A nanobody on the helical face of a muconolactone isomerase domain

The surface covered here is a mostly greasy stretch of helix on the muconolactone isomerase domain-containing protein from Bacteroidota. Leucine, phenylalanine and alanine side chains form its centre, with polar and charged residues around them, and a neighbouring strand and loop complete the site. The binder is a nanobody, a single antibody domain that reaches its target mainly through three loops, CDR1 to CDR3. Both the structures and the effects on binding described below are computed, drawn from how a structure prediction model judges the interface, and none is measured. Residues are numbered sequentially along each chain as shown.

Target sequence: MKRIIVDIVSNLDAIPNLQDLLPLEFAASLALKEKGVLENLFTKEDRMGAVLIFQDLELEQAKDAVSKLPLFDYFEKVEYFEVSKHF
Starting nanobody: QVKLEESGGGLVQAGRSLRLSCAASEHLSSFLFLGWFRQAPGKERESVAVILWDGSFTSYADSVKGRFTISRDNAKKTLYLQMNSLKPEDTAVYYCAALSEESGFKWSWGQGTQVTVSS

A model of the two together, with the target as the first chain:
Amino acid sequence: MKRIIVDIVSNLDAIPNLQDLLPLEFAASLALKEKGVLENLFTKEDRMGAVLIFQDLELEQAKDAVSKLPLFDYFEKVEYFEVSKHF
Amino acid sequence: QVKLEESGGGLVQAGRSLRLSCAASEHLSSFLFLGWFRQAPGKERESVAVILWDGSFTSYADSVKGRFTISRDNAKKTLYLQMNSLKPEDTAVYYCAALSEESGFKWSWGQGTQVTVSS
């Protein structure tokens, strides 16, 4: 089964008004989960970003979804990995 | 419908501390985020501190960072704001707030508690 892993690099502690944006980011991520296209959201323990795992969508759809996240303008780097899930 | 009730506000001299409490009608883990907001006279309501549903992530406004601490007690269904080194600029009505899918990812507010910091 295909997945898209998204590695987001961002310095969360350098984002102005993170306290306003972070709840919106989680809400947007939960909306994607409710649509069935976001399998997992991980926040990095060092607060330097997140990892998303998408399912049931194409790469360009994943890029579109990420571009609409509230924190998108603060992402320093976003990498996409198309992968096959075996278990 | 969530009910949030703040307490612990009052008049306090600058440099002193206050602890605000917020009693929730539901278990705190029912909310995606909990937070404290404040509104000074003639200003818009602003976020002060937020905490993720499991307590693992917090964020603070720059103006309070290092002075204020948000915390929660799940057993008591209570959210706290410890406010240290208070300044006259902290004078505002403080609101407890909750964010959930049930609320359409919009903040639900308590009725507020006044904090007045005198020089």

On the target, the greasy centre comprises Leu22, Pro23, Phe26, Ala27 and Leu30, with Leu12 and Leu18 to one side. Gln19, Asp20 and Glu34 supply polar or charged groups, Thr43 lies in a strand and Arg47 in a loop. In the starting nanobody, Leu32 and Phe33 of CDR1 rest against the centre. From CDR2, Val50, Leu52, Phe57 and Ser59 make side-chain contacts, while the backbone of Thr58 hydrogen-bonds to Arg47. CDR3 brings Leu99, Phe105 and Trp107 to the greasy surface and places Glu101 near the target's Glu34. Ser47, in the framework, hydrogen-bonds to Asp20. This nanobody is the first working design.

The first round makes one swap in CDR3, L99F, where the leucine touches the target's Pro23. The variant is predicted to bind far more tightly and becomes the working design. Phe99 keeps Pro23 and adds Ala27, although the binder's Val50 loses its own contact with Pro23. The larger, aromatic side chain probably covers more of this greasy patch.

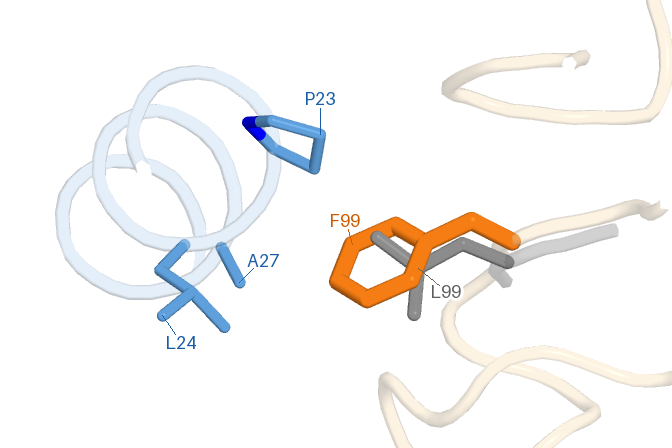
Close-up of L99F, with the old side chain in gray, the new one in orange and the target's Pro23, Leu24 and Ala27 in blue. Each close-up shows one of several predicted models, with close polar atoms joined by dashes; some don't hold up in repeat predictions, and the text doesn't count them.

Also in CDR3, the second round tests E101Q. Glu101 sits close to the target's Glu34, two negative charges side by side. The swap is predicted to leave binding about the same, so the working design stays as it is. Gln101 is neutral and forms a hydrogen bond to Glu34, yet neither change seems to count for much here.

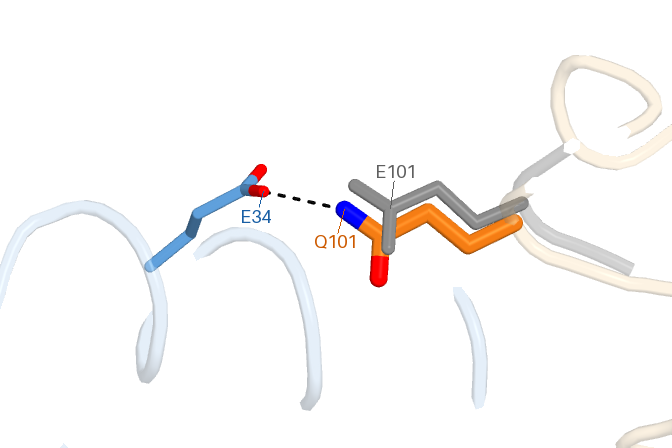
Close-up of E101Q beside the target's Glu34.

The third round combines F33T, F57L and F105W. In the working design, Phe33 lies on Leu22, Pro23 and Phe26; Phe57 meets Leu12, Leu18, Leu22 and Arg47; and Phe105 covers Ala27 and Leu30. The trio is predicted to bind worse and is not carried forward. Thr33 keeps only Pro23, Leu57 gives up Leu18, and Trp105 loses Leu30. The overall loss of greasy contact may explain the result, but the three swaps cannot be separated here.

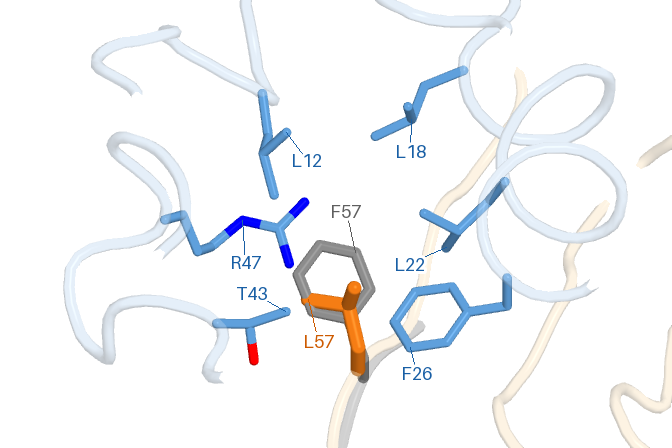
Close-up of F57L from the triple variant, with the target's Leu12, Leu18, Leu22, Phe26, Thr43 and Arg47.

In the fourth round a single swap, F33L, changes the CDR1 phenylalanine that touches Leu22, Pro23 and Phe26. It is predicted to diminish binding severely, and the working design stands. The model no longer settles on a reliable placement for the nanobody, so no new contacts can be read. Leucine is also greasy, which suggests that the size or aromatic ring of phenylalanine matters at this position.

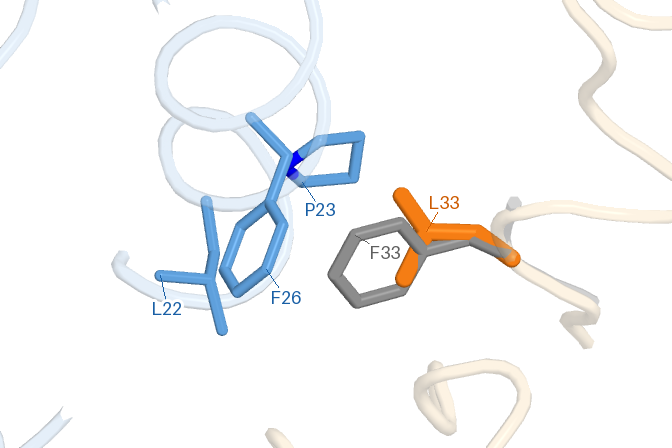
Close-up of F33L, laid onto the earlier design's pose, near the target's Leu22, Pro23 and Phe26.

Three swaps come together in the fifth round: F57Q, T58Q and E101Y. They replace the phenylalanine on Leu12, Leu18, Leu22 and Arg47, the threonine whose backbone bonds to Arg47, and the glutamate near Glu34. The variant is predicted to bind far more weakly and is set aside. Again there is no dependable placement to examine. Putting a polar glutamine among leucines at position 57 is a plausible cause, though the round does not isolate it.

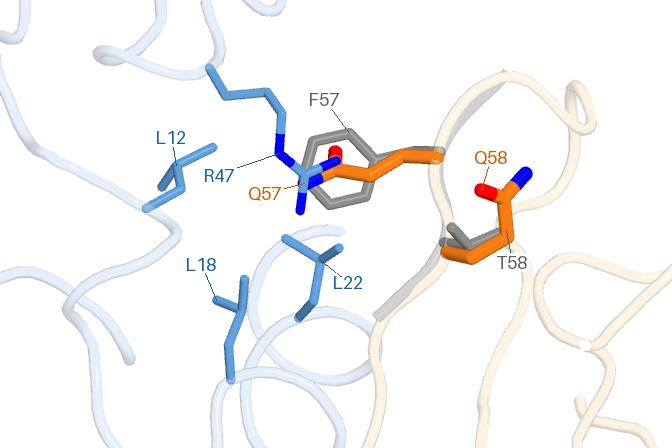
Close-up of F57Q and T58Q, laid onto the earlier design's pose, near the target's Leu12, Leu18, Leu22 and Arg47.

The sixth round makes F57L alone, at the CDR2 phenylalanine touching Leu12, Leu18, Leu22 and Arg47. By itself the swap is predicted to boost binding, and the variant becomes the working design. Leu57 now meets Leu22 and Phe26, a shorter list of contacts than before, so the count does not explain the gain. A smaller greasy side chain may simply fit this spot better.

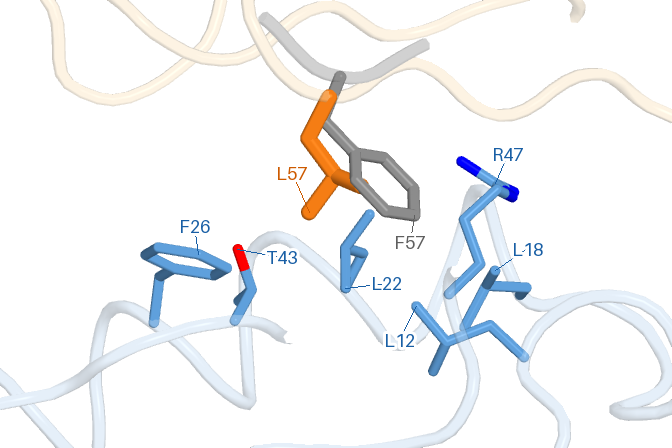
Close-up of F57L as a single swap, with the target's Leu12, Leu18, Leu22, Phe26, Thr43 and Arg47.

Another triple follows in the seventh round: F33L, L52W and F105Y. Phe33 still covers Leu22, Pro23 and Phe26, Leu52 touches Phe26, and Phe105 rests on Ala27 and Leu30. Together the swaps are predicted to destabilize the complex strongly, and none is kept. Leu33 retains only Pro23. Trp52 turns to Leu22 and Thr43, while Tyr105 meets Leu30 and Glu34 and hydrogen-bonds to the latter. Elsewhere, Leu57 exchanges Leu22 and Phe26 for Arg47, and the backbone bond from Thr58 disappears. The new polar contact evidently does not make up for this wider disruption, whose source among the three swaps remains unclear.

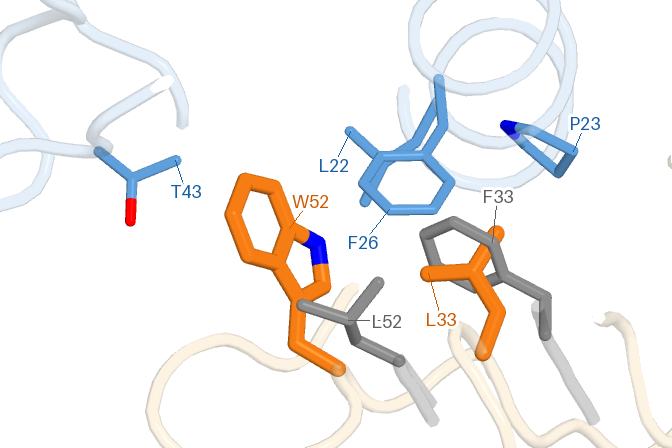
Close-up of F33L and L52W, with the target's Leu22, Pro23, Phe26 and Thr43.

The eighth round turns to S59Y in CDR2. Ser59 touches Leu18 and Gln19, and its side chain hydrogen-bonds to the backbone of Gln19. The swap is predicted to bind much worse, leaving the working design unchanged. Tyr59 still reaches Leu18 and Gln19 but without that hydrogen bond; the nanobody shifts on the target, and Phe105 loses Leu30. Tyrosine is probably too bulky for a place that suits serine.

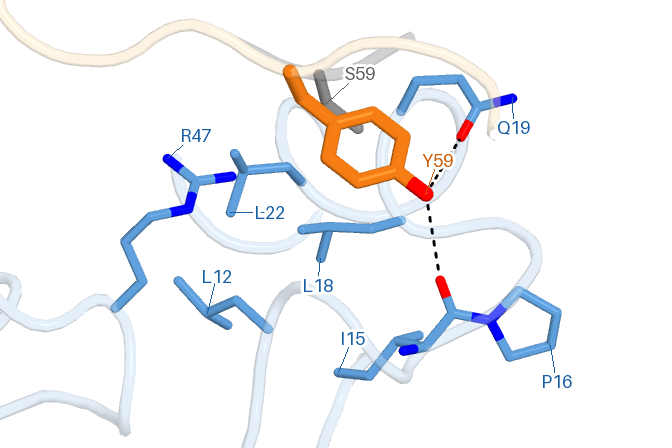
Close-up of S59Y, with the target's Leu12, Ile15, Pro16, Leu18, Gln19, Leu22 and Arg47.

In the ninth round the swap is T58S, at the residue whose backbone hydrogen-bonds to Arg47. Predicted binding is essentially unchanged, and the working design is retained. Ser58 makes the same backbone bond. Since the side chain is not what makes this contact, its loss of a methyl group would be expected to matter little.

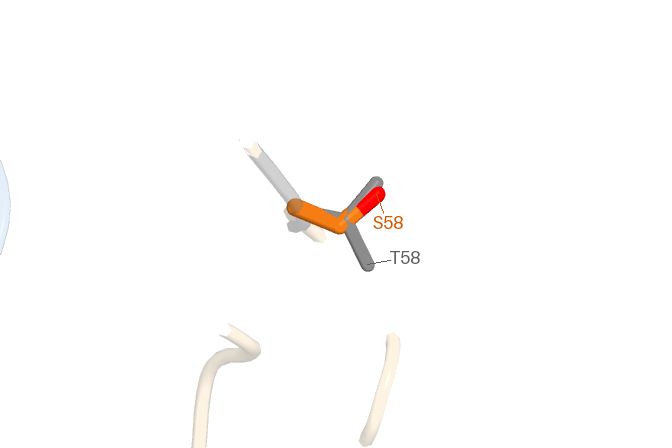
Close-up of T58S, where no target residue is close enough to be drawn.

The tenth round trims the CDR2 leucine with L57V; Leu57 rests on Leu22 and Phe26. The variant is predicted to bind far more weakly and is not adopted. Val57 holds no steady contact with the target. Valine is greasy too but smaller, so it may fall short of the surface that leucine reaches.

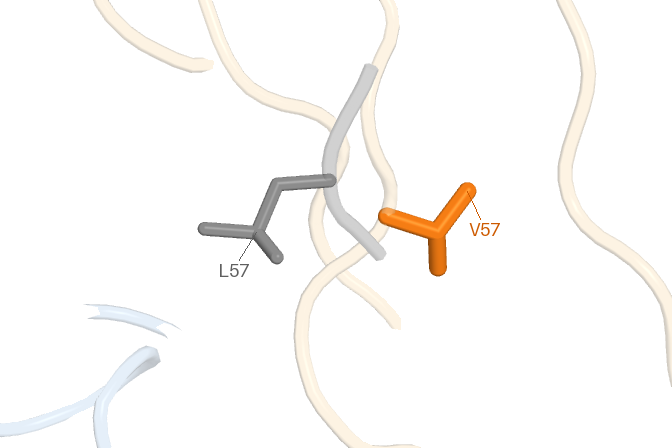
Close-up of L57V, with the old binder laid onto the new pose and no target residue close enough to be drawn.

The eleventh round places a polar residue in CDR3 with F99N, where Phe99 touches Pro23, Leu24 and Ala27. It is predicted to weaken the complex, and Phe99 stays. Asn99 makes only marginal contact with Pro23. A small, polar side chain is likely a poor match for this greasy patch.

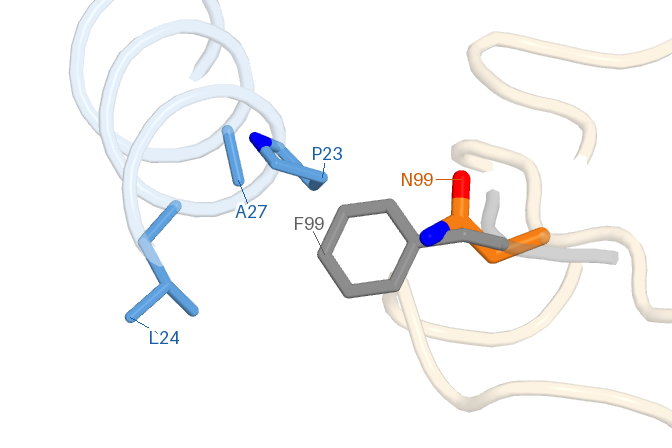
Close-up of F99N, with the target's Pro23, Leu24 and Ala27.

The twelfth round tests E101Y on its own, again at the glutamate facing Glu34. The variant is predicted to bind about as well as the working design, which is kept. Tyr101 finds no lasting contact with the target. Removing the like charge therefore seems to bring little, and the glutamate's presence seems to cost little.

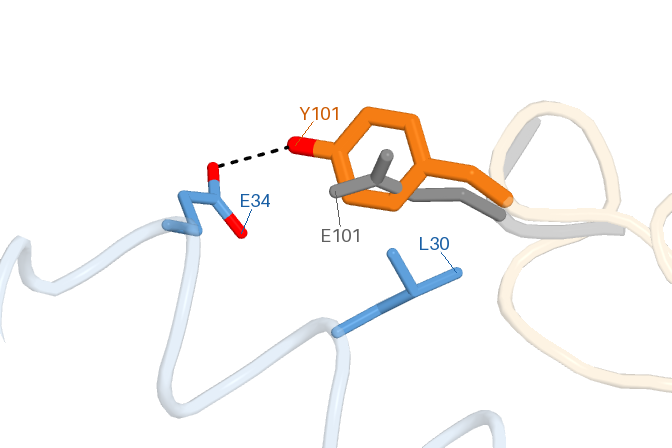
Close-up of E101Y, with the target's Leu30 and Glu34.

In the thirteenth round, T58I replaces the threonine with a greasier residue at the position whose backbone bonds to Arg47. The swap is predicted to make no real difference to binding, and Thr58 remains. Ile58 preserves the backbone bond, which again suggests that this side chain has little influence.

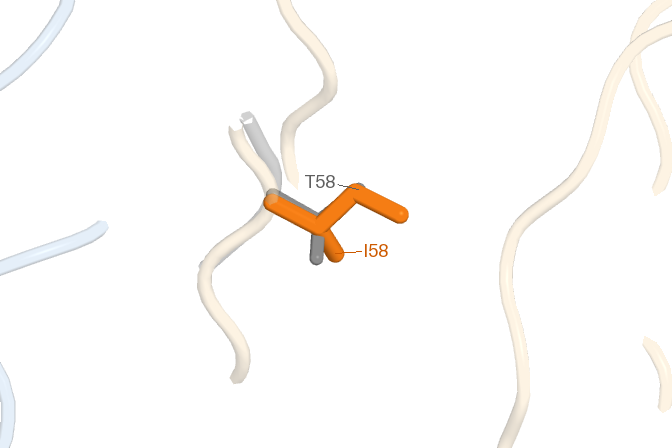
Close-up of T58I, where no target residue is close enough to be drawn.

The fourteenth round joins L32I, L52F and E101Q. Leu32 and Leu52 both touch Phe26, and Glu101 lies near Glu34. The combination is predicted to bind more tightly and becomes the working design. Ile32 touches Leu30 as well as Phe26, Phe52 stays on Phe26, and Gln101 hydrogen-bonds to Glu34. Added greasy contact in CDR1 may contribute, but the gain belongs to the set, since no round separates its members on this background.

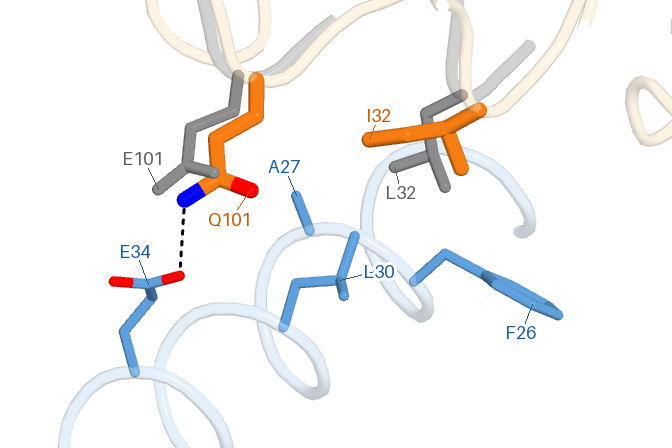
Close-up of L32I and E101Q, with the target's Phe26, Ala27, Leu30 and Glu34.

The fifteenth round makes I32K, at the isoleucine now resting on Phe26 and Leu30. The swap is predicted to diminish binding drastically, and Ile32 is retained. The model gives no trustworthy placement, so the contacts offer no detail. A positive charge facing greasy residues is the likely problem.

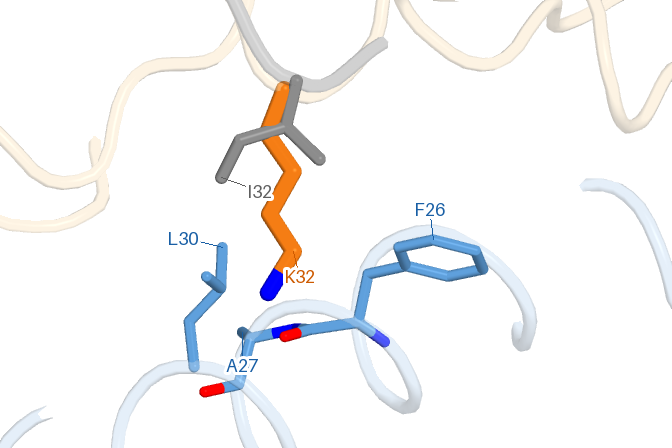
Close-up of I32K, laid onto the earlier design's pose, near the target's Phe26, Ala27 and Leu30.

The sixteenth round returns to CDR2 with T58A, at the residue whose backbone bonds to Arg47. Predicted binding stays level, and the working design does not change. Ala58 keeps the backbone bond, and the framework's Ser47 gains a hydrogen bond to Gln19, with no visible benefit. Even a minimal side chain appears sufficient at position 58.

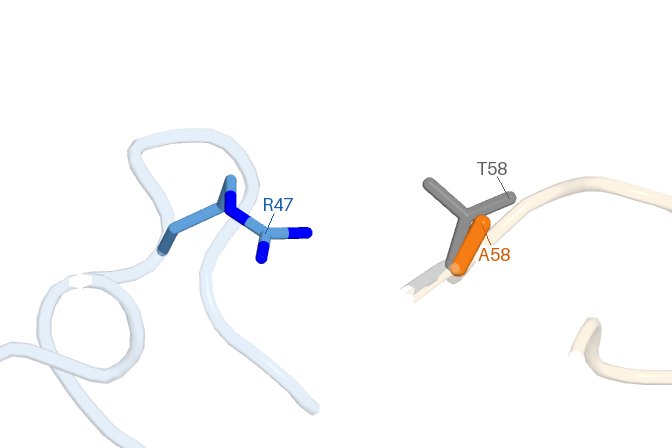
Close-up of T58A, with the target's Arg47.

The seventeenth round combines T58Y, F99T and F105I. Thr58 offers its backbone to Arg47, Phe99 covers Pro23 and Ala27, and Phe105 covers Ala27 and Leu30. The trio is predicted to bind far worse and is rejected. Its placement is too uncertain to yield contacts. Losing two aromatic side chains over the greasy centre may be responsible, but the swaps are not tested apart.

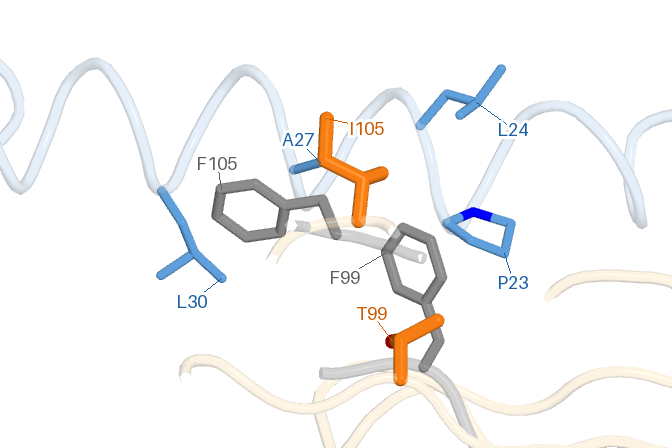
Close-up of F105I and F99T, laid onto the earlier design's pose, near the target's Pro23, Leu24, Ala27 and Leu30.

The best design overall is therefore the one from the fourteenth round. It carries L32I, L52F, F57L, L99F and E101Q, and is predicted to bind far more tightly than the starting nanobody.

Final nanobody: QVKLEESGGGLVQAGRSLRLSCAASEHLSSFIFLGWFRQAPGKERESVAVIFWDGSLTSYADSVKGRFTISRDNAKKTLYLQMNSLKPEDTAVYYCAAFSQESGFKWSWGQGTQVTVSS

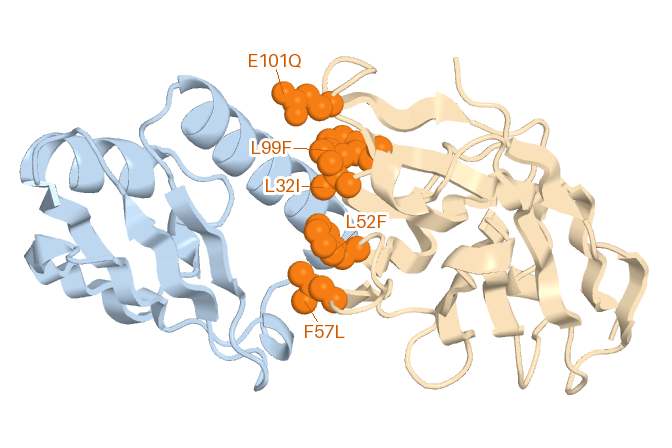
The whole final complex, with the target in pale blue, the binder in pale orange and the side chains that differ from the start as orange spheres.

What this target wants from a binder, as far as the predictions show, is a close greasy cover over Leu22, Pro23, Phe26, Ala27 and Leu30. They favor phenylalanine at binder position 99, above both leucine and asparagine, and phenylalanine at 33, where leucine alone is very costly. At position 57 they favor leucine: phenylalanine is somewhat too large, and valine apparently too small. Position 32 calls for a greasy side chain and not lysine; isoleucine serves well there, though its advantage over leucine is not isolated. The same caution applies to phenylalanine at 52. Phenylalanine at 105 is present in every improved design, but its replacements are tried only alongside other swaps, so its importance is likely, not shown.

Around this centre, the predictions favor a small serine at position 59, which can hydrogen-bond to the backbone of Gln19, and disfavor bulky tyrosine. Position 58 tolerates serine, isoleucine or alanine, because its contact with Arg47 comes from the backbone; glutamine and tyrosine appear there only in failed combinations and remain unresolved. Position 101 is also forgiving, with glutamate, glutamine and tyrosine nearly equal when changed alone. The main things to avoid are charged or polar side chains against the greasy centre, and changes in size at positions that already fit closely.